# Nanobody substitutions against a Nocardia DUF1579 protein

The target was a DUF1579 domain-containing protein from Nocardia, and the sequence used may represent just one of its domains. The binding site lay along its beta strands, on a largely polar surface. The binder was a 118-residue nanobody (VHH).

Target sequence: MRAAMNIVGVWEVRADSAPFAYHVMVFHADGTMLQSNPDHGNRVTSDSNGMGTWHANGSTVSGAFLEFTVDRTTPDSIRRGVVQFEFTLHDNEFHGSASAMFYDLDGTPRRGPLTTDLTGRRFDARTYPIPAASSL

Starting nanobody: QVQLVEYGGGSVQAGGYLRLSCVASGSTSSIYRMGWYRQAPGKERELVASIWRSGYTDYADSVKGRFTISRDNAKNTVYLQMNSLKPEDTAVYYCAARAFTVGIVEYWGQGTQVTVSS

The predicted pose of the binder on its target:
């Protein structure tokens, strides 16, 4: 009945300060979430999709997701990225912040925190009608 | 690592106004959201207004159009302008800040009393 039910679904997300500004996030009713981004904007590392958890308190949603990153010039160099996020929902939009921290696999922090503002809009296929084929 | 101090509480007549301020000191660069909560006797603490690092603001429905939150980044200060005050606005008002550190950490001020008499 609260923000927990309102967040469930697919979201177009913009991270204003990230090298890849546009993400997709999916939030599931069981408290898990997925994040996907176009890795082309990051020329230093190759980042996996993010997978994580979320909780709600009123209209505020918070959580974190895990990703693994590999330096594109040294593929044996793997790091664990943890991205914390919080945002407030209003209708089919959200606004908030995220912060990424990167660790060696032994837990030693190596890079970050790197913070960005986030905005999100619920994806609804009816908002994006498919044009007639001749118009492409 | 972050200390918050509220100023500006007091007593006013219904229809009056007050301006609260909250000064943050310490390790303030990790703060991504600041806001005001209030708690009346016998009631749960509730969010009144918040302002994000981006400048985006949230308001409780009960204060929309009457209260305005703003920020002066140079002074690490957040303000709550409270207009058209009603007796039901009577509460202790707390400043809060949320920061990304190891996890999300929330800091609280000690609170300031606002009393609105009819």
């Amino acid at each position: 009945m609260r923000a927990a039910m309102n967040i469930v679904g697919v979201w177009e997300v913009r991270a204003d300060s990230a090298p890849f500004a546009y993400h997709v996030m999916v939030f599931h009713a069981d408290g898990t979430m997925l994040q996907s981004n176009p890795d082309h904007g990051n020329r230093v590392t190759s980042d996996s999709n993010g997978m994580g958890t979320w909780h709600a308190n009123g209209s505020t949603v918070s959580g974190a997701f895990l990703e693994f990153t590999v330096d594109r010039t040294t593929p044996d160099s793997i790091r664990r990225g943890v991205v914390q996020f919080e945002f407030t929902l209003h209708d089919n939009e959200f606004h908030g912040s995220a912060s990424a921290m990167f660790y060696d696999l032994d837990g030693t922090p190596r890079r970050g925190p790197l913070t960005t503002d986030l905005t999100g809009r619920r994806f609804d296929a009816r908002t994006y009608p498919i044009p007639a084929a001749s118009s492409l | 690592q972050v200390q918050l101090v509220e100023y500006g509480g007091g007593s006013v007549q219904a229809g009056g106004y007050l301006r609260l301020s909250c000064v943050a000191s310490g390790s303030t660069s990790s703060i991504y959201r600041m806001g005001w909560y209030r708690q009346a006797p016998g009631k749960e603490r509730e969010l009144v207004a918040s302002i994000w690092r981006s400048g985006y603001t949230d308001y409780a429905d009960s204060v929309k159009g009457r209260f305005t939150i703003s920020r002066d980044n140079a002074k690490n200060t957040v303000y709550l302008q409270m207009n058209s005050l009603k007796p039901e606005d009577t509460a202790v008002y707390y400043c809060a800040a949320r920061a990304f550190t190891v996890g999300i950490v929330e800091y609280w001020g000690q609170g300031t009393q606002v009393t609105v008499s009819s």

All structures and effects on binding reported here came from computation, not from experiment. Residues are numbered sequentially along each chain, without an antibody numbering scheme.

In the starting model, all three of the nanobody's complementarity-determining regions (CDRs) met the target. Tyr32 and Arg33 of CDR1 and Arg98 of CDR3 gathered around the target's Glu86. CDR2 reached the target's Thr88, His90 and His95, while Phe100 of CDR3 lay over the neighboring strand surface. Each candidate was made from the current lead, the best design up to that point, and compared with it.

Candidate 1. Per the model, Tyr32Asp in CDR1 probably lowered affinity for the target sharply. Tyr32 had rested against the target's Glu86 and Ser97 and hydrogen-bonded to Glu86, whereas the variant could not be placed reliably on the target. Aspartate removed the ring and would have brought a negative charge close to another, a likely source of repulsion. The starting design remained the lead.

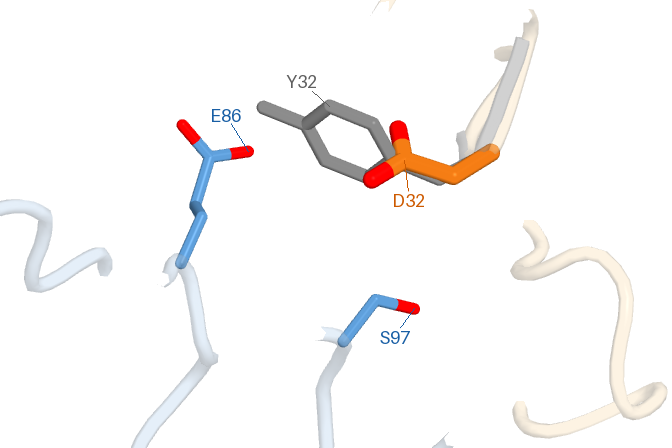
Tyr32Asp laid onto the earlier design's pose, with the old side chain in gray, the new one in orange and the target's Glu86 and Ser97 in blue. Only one of the repeated predictions is pictured each time, with dashes for its possible hydrogen bonds; only those that persist from model to model count as bonds in the text.

Candidate 2. What was modeled here was Tyr56Asn in CDR2, and it appeared to enhance binding. Tyrosine had leaned on the target's His90 and His95, while the smaller asparagine touched only His95. That histidine, however, gained hydrogen bonds with the binder's Trp52 and Asp58, as well as packing against Trp52. Removing a bulky ring may have let the rest of the loop settle closer. Asn56 was carried forward.

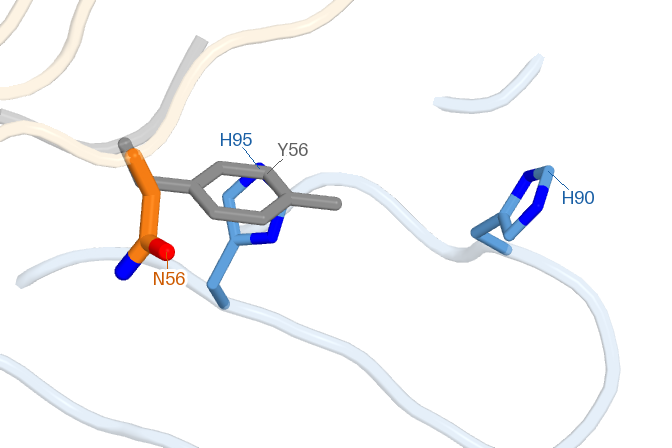
Tyr56Asn beside the target's His90 and His95.

Candidate 3. In terms of predicted binding, Trp52Tyr in CDR2 left the nanobody about on par with the current lead. Tryptophan had covered the target's Glu86, Phe87 and His95 through Ser97, with a hydrogen bond to His95. Tyrosine lay against Thr88, His95 and Gly96, and hydrogen-bonded to Glu86 and to both the side chain and backbone of Thr88. Meanwhile, the binder's Asp58 lost its own bond to Thr88. Gains and losses seemed to cancel, and the lead kept Trp52.

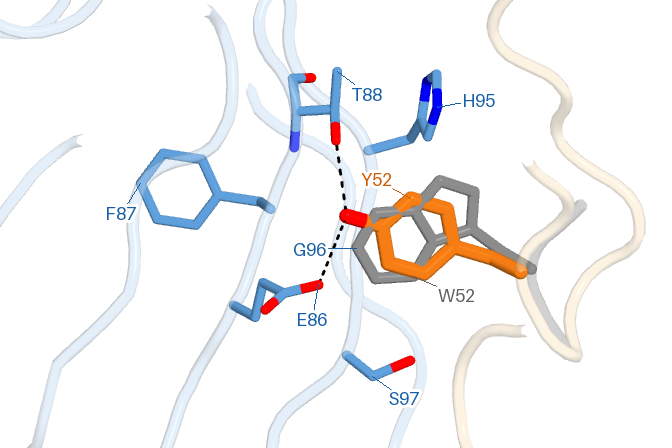
Trp52Tyr among the target's Glu86, Phe87, Thr88, His95, Gly96 and Ser97.

Candidate 4. Phe100Asp in CDR3 was predicted to weaken affinity greatly. The phenyl ring had spread across the target's Gln84, Phe85, Ser97, Ala98 and Ser99, and with aspartate no dependable binding arrangement emerged. Although several of these target residues are polar, a strand surface can offer a flat bed for a ring. A short, charged side chain would cover little of it and be costly to take out of water. The substitution was dropped.

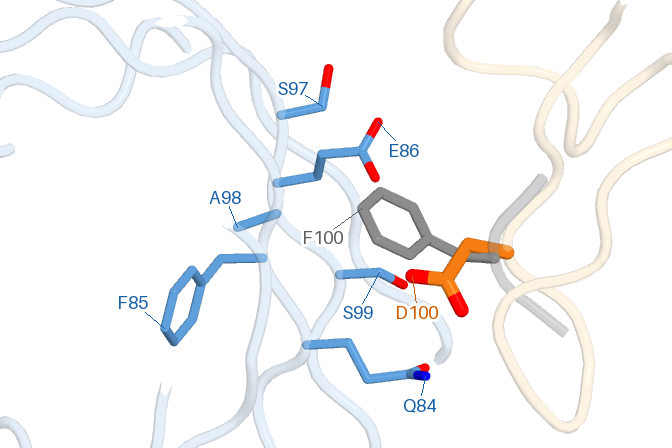
Phe100Asp laid onto the earlier design's pose, near the target's Gln84 to Glu86 and Ser97 to Ser99.

Candidate 5. The substitution modeled was Tyr32Phe in CDR1, which appeared to strengthen binding. Losing the hydroxyl removed a hydrogen bond to the target's Glu86, but the ring stayed against Glu86 and Ser97. Elsewhere, the binder's Arg53 came into contact with the target's Thr115 and Asp117, and its Ile104 with Glu86. The hydrogen bond was evidently dispensable, and the gain may have come from a snugger overall fit. This candidate became the lead.

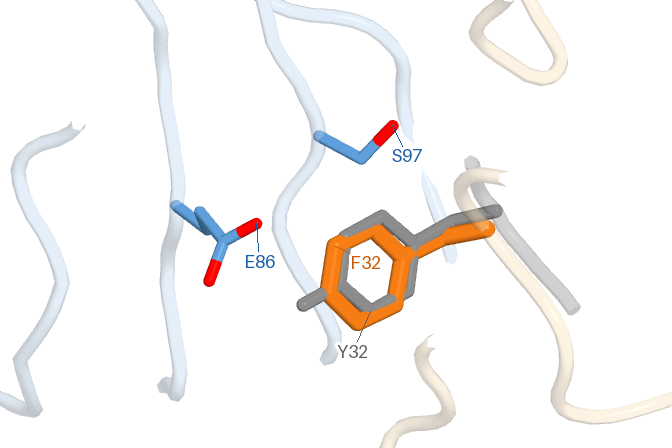
Tyr32Phe next to the target's Glu86 and Ser97.

Candidate 6. For binding the target, Phe100Gln in CDR3 presumably made the nanobody far inferior to the current lead. In place of phenylalanine's broad contact with the target's Gln84, Phe85 and Ser97 through Ser99, the model found no trustworthy placement. Glutamine is neutral, so charge alone seemed unlikely to explain the earlier aspartate result. The loss of a large nonpolar face fitted both cases, and Phe100 stayed.

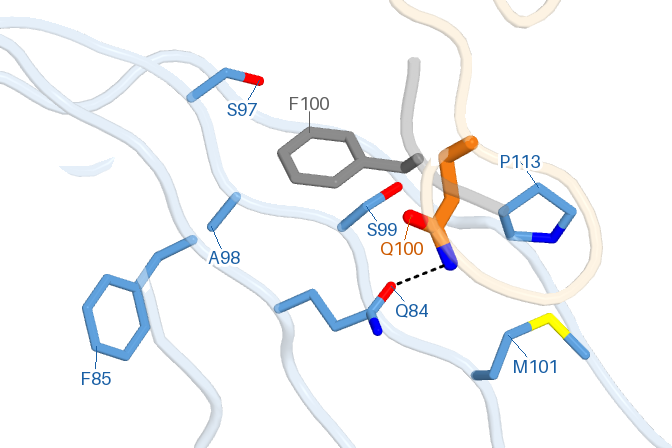
Phe100Gln with the target's Gln84, Phe85, Ser97 to Ser99, Met101 and Pro113.

Candidate 7. Per the model, Phe32His in CDR1 probably made little difference to affinity. Histidine kept phenylalanine's contact with the target's Ser97 and exchanged packing against Glu86 for a hydrogen bond to it. The binder's Arg33 lost its salt bridge to Glu86, and its Arg53 lost contact with the target's Asp117. A smaller, polar ring thus seemed acceptable, its new bond perhaps offsetting those losses. The lead retained Phe32.

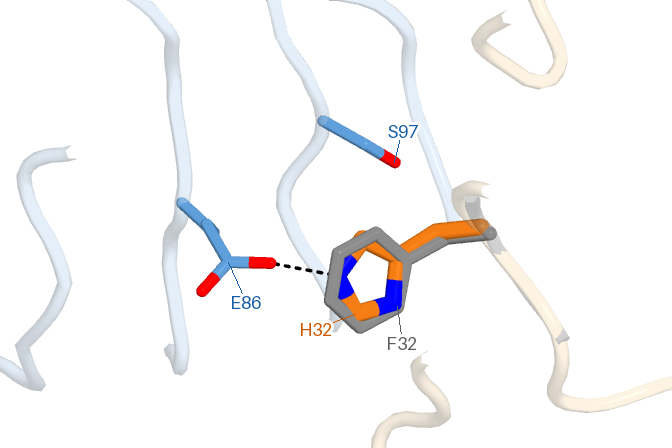
Phe32His next to the target's Glu86 and Ser97.

Candidate 8. Phe100Met in CDR3 appeared, when modeled, to impair binding. Methionine reached all the target residues that phenylalanine had, and Glu86 besides, but the binder's Arg53 lost touch with the target's Thr115 and Asp117. The penalty was milder than with aspartate or glutamine, suggesting that a hydrophobic chain did part of the job while a rigid, flat ring did it better. Methionine was not kept.

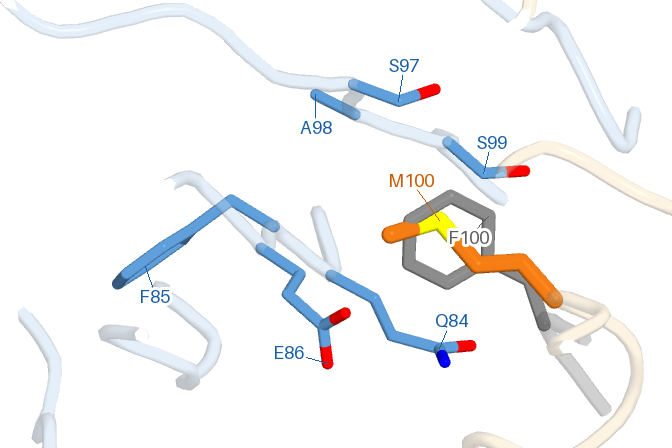
Phe100Met over the target's Gln84 to Glu86 and Ser97 to Ser99.

Candidate 9. In predicted binding, Ile104Tyr in CDR3 put the nanobody well below the current lead. Isoleucine had nestled against the target's Glu86. Tyrosine instead met Ser62 and hydrogen-bonded to the backbone of the target's Gly63 and Phe85, while the binder's Arg33 lost its hydrogen bonds to the target's Thr60 and Thr88. Accommodating the larger ring may have disturbed interactions worth more than those it added. The lead kept Ile104.

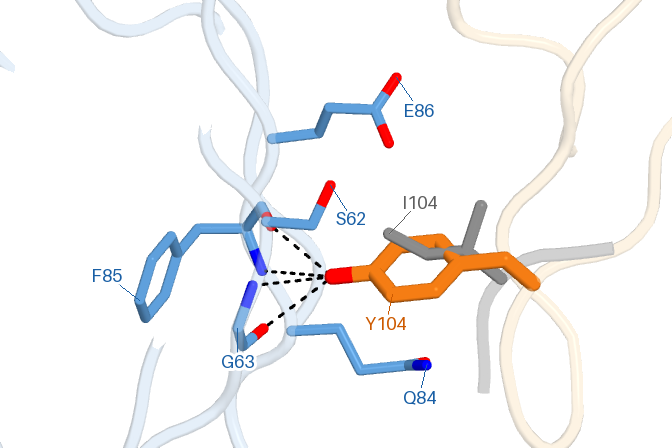
Ile104Tyr near the target's Ser62, Gly63, Gln84, Phe85 and Glu86.

Candidate 10. According to the model, Ile104Glu in CDR3 probably cut affinity steeply. Isoleucine had offered a nonpolar surface to the target's Glu86, and the glutamate variant yielded no credible complex. As with aspartate at binder position 32, an acid beside Glu86 would be expected to repel it. This substitution was also discarded.

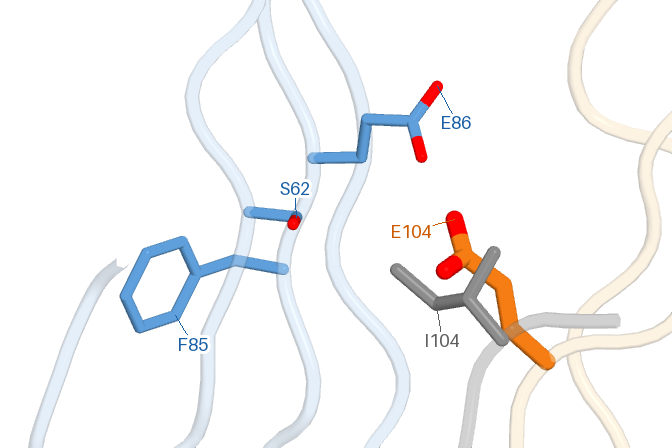
Ile104Glu near the target's Ser62, Phe85 and Glu86.

Candidate 11. What was modeled next was Gly103Ser in CDR3, and it appeared to leave binding essentially unaffected. Glycine's backbone had hydrogen-bonded to the target's Gln84, which serine only grazed, and the binder's Ile104 lost its contact with the target's Glu86. The contacts did not explain why these losses cost so little. Gly103 remained in the lead.

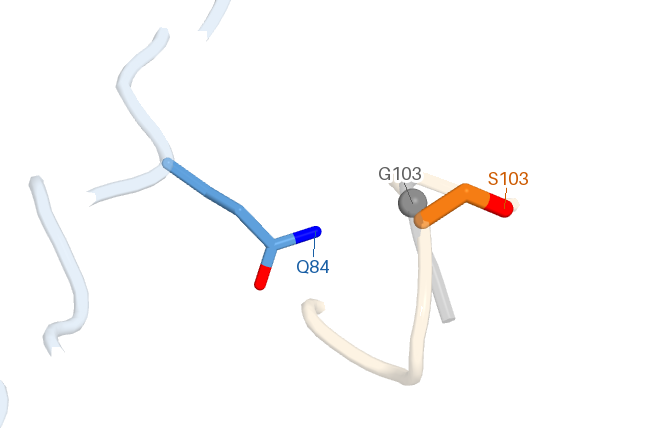
Gly103Ser beside the target's Gln84.

Candidate 12. Together, Trp52Tyr in CDR2 and Val102Asn in CDR3 presumably made the nanobody a stronger binder than the current lead. Tyr52 gave up tryptophan's contact with the target's Glu86 but kept Phe87, His95 and Gly96. It also settled against Thr88, hydrogen-bonding to its side chain and backbone. Binder position 102 only brushed the target's Gln84, as either valine or asparagine. Trp52Tyr alone had been neutral in an earlier lead, and Val102Asn was never tried alone, so neither could be given the credit. Both were carried forward.

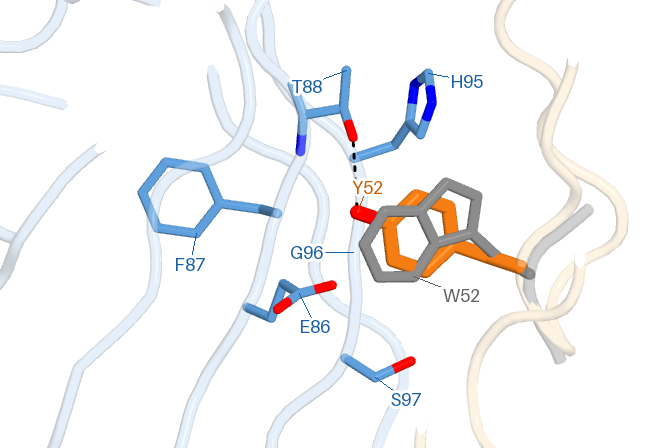
Trp52Tyr among the target's Glu86 to Thr88 and His95 to Ser97.

Candidate 13. Per the model, Asp58Glu in CDR2 probably reduced affinity. Both acids hydrogen-bonded to the target's His90 and His95 and rested against Thr88, but glutamate's other packing partner was His90 instead of His95. So similar a set of contacts gave no clear explanation, though the extra methylene may have added strain or flexibility where aspartate already reached. Asp58 was retained.

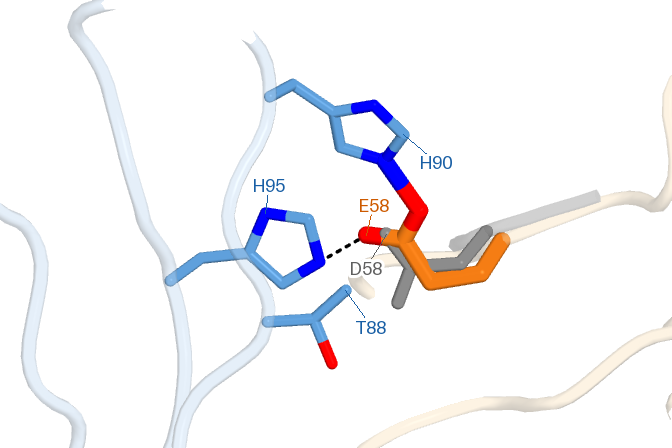
Asp58Glu with the target's Thr88, His90 and His95.

Candidate 14. The modeled pair was Asn56Asp in CDR2 and Ile104Asp in CDR3, and it appeared to impair binding severely. Asn56 had lain against the target's His95 and Ile104 against its Glu86, but the double variant could not be docked with any certainty. The earlier glutamate result made an acid at position 104 a plausible cause, although the effect of Asp56 could not be separated from it. Neither was adopted.

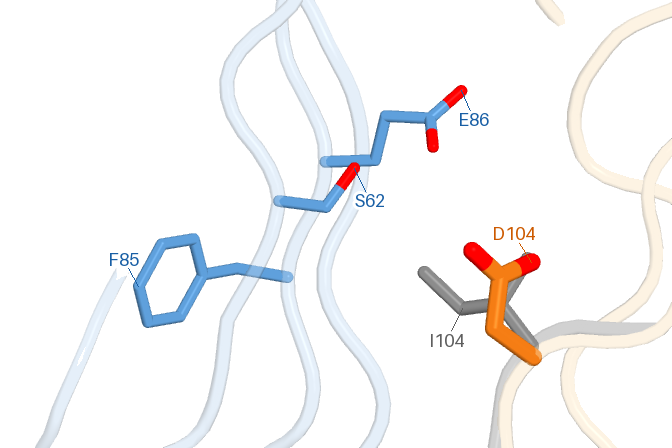
Ile104Asp laid onto the earlier design's pose, near the target's Ser62, Phe85 and Glu86.

Candidate 15. In terms of binding, Arg33Ile in CDR1 presumably made the nanobody much poorer than the current lead. Arginine had formed a salt bridge with the target's Glu86 and hydrogen bonds with its Thr60 and Thr88. With isoleucine, the model settled on no reliable complex. A short hydrocarbon side chain can supply neither charge nor hydrogen-bond donors, which likely explained the loss. Arg33 stayed.

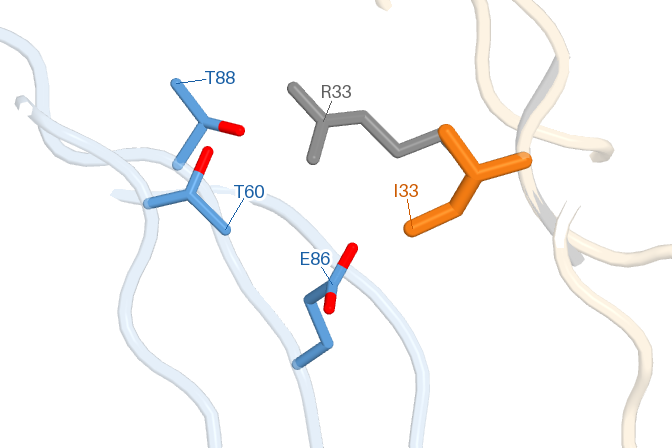
Arg33Ile laid onto the earlier design's pose, with the target's Thr60, Glu86 and Thr88.

Candidate 16. By the model's estimate, Thr57Lys in CDR2 probably did not alter affinity appreciably. Threonine and lysine alike made only glancing contact with the target's His95. The side chain seemed to lie outside the working interface, where added length and charge found no partner. The current lead was unchanged.

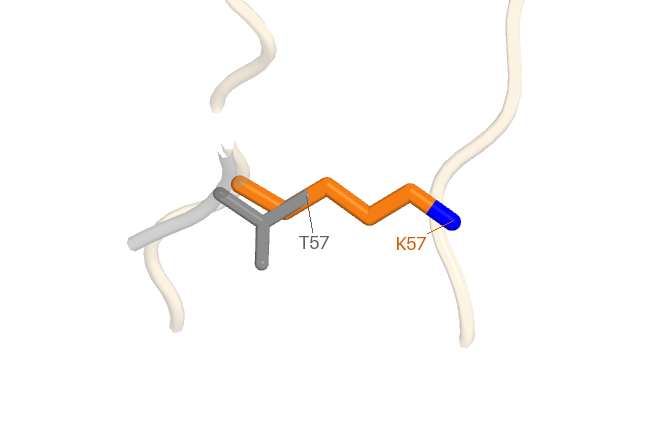
Thr57Lys, with no target residue close enough to be drawn.

Candidate 17. Modeled in this case was Phe100Tyr in CDR3, which appeared to weaken binding. Tyrosine kept the ring's contacts with the target's Gln84 and Ser97 through Ser99 but lost Phe85. It added hydrogen bonds to Ser97 and to the backbone of Ser97 and Ala98. These may not have repaid the cost of burying a hydroxyl and shifting the ring. Phe100 was kept.

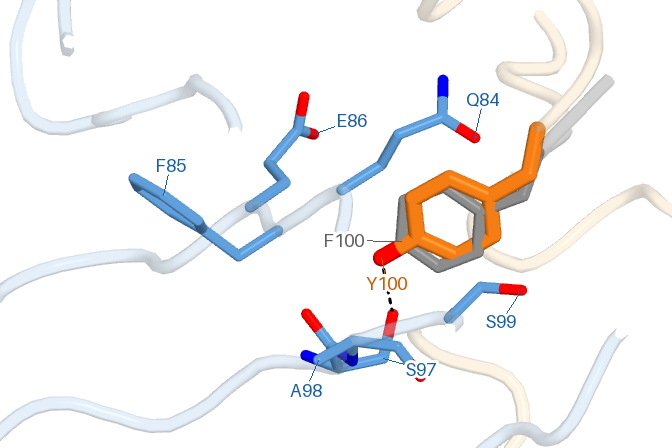
Phe100Tyr over the target's Gln84 to Glu86 and Ser97 to Ser99.

The best design overall was candidate 12, which carried Tyr32Phe, Trp52Tyr, Tyr56Asn and Val102Asn. It was predicted to bind far better than the starting nanobody, and its interface was modeled with confidence.

Final nanobody: QVQLVEYGGGSVQAGGYLRLSCVASGSTSSIFRMGWYRQAPGKERELVASIYRSGNTDYADSVKGRFTISRDNAKNTVYLQMNSLKPEDTAVYYCAARAFTNGIVEYWGQGTQVTVSS

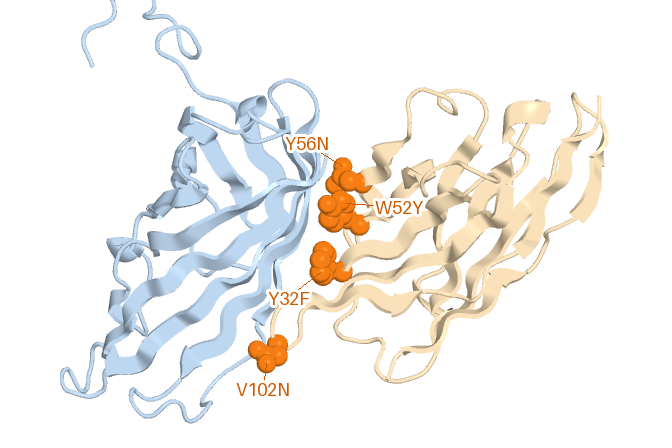
The whole final complex, with the target in pale blue, the binder in pale orange and the side chains that differ from the start as orange spheres.

The predictions favored a binder that surrounded the target's Glu86 with positive charge and neutral packing. Arg33 supplied a salt bridge while also bonding to the target's Thr60 and Thr88, and Arg98, which was never varied, formed a salt bridge to the same glutamate. Beside them, the models preferred a ring at binder position 32, with phenylalanine ahead of tyrosine and histidine about level with phenylalanine, and a compact, nonpolar isoleucine at 104. On the target's surface around Phe85 and Ser97 to Ser99, Phe100 outperformed every replacement tried.

Toward the target's Thr88, His90 and His95, the predictions favored the short acid Asp58 and the small Asn56, with either tryptophan or tyrosine at 52. Tyr52 came out ahead only in the candidate that also carried Asn102. Binder positions 57 and 103 tolerated the substitutions tried. The changes to avoid, on these predictions, were acids near the target's Glu86, loss of Arg33, a bulky ring at 104, a longer acid at 58, and polar or flexible replacements for Phe100, even those that added hydrogen bonds.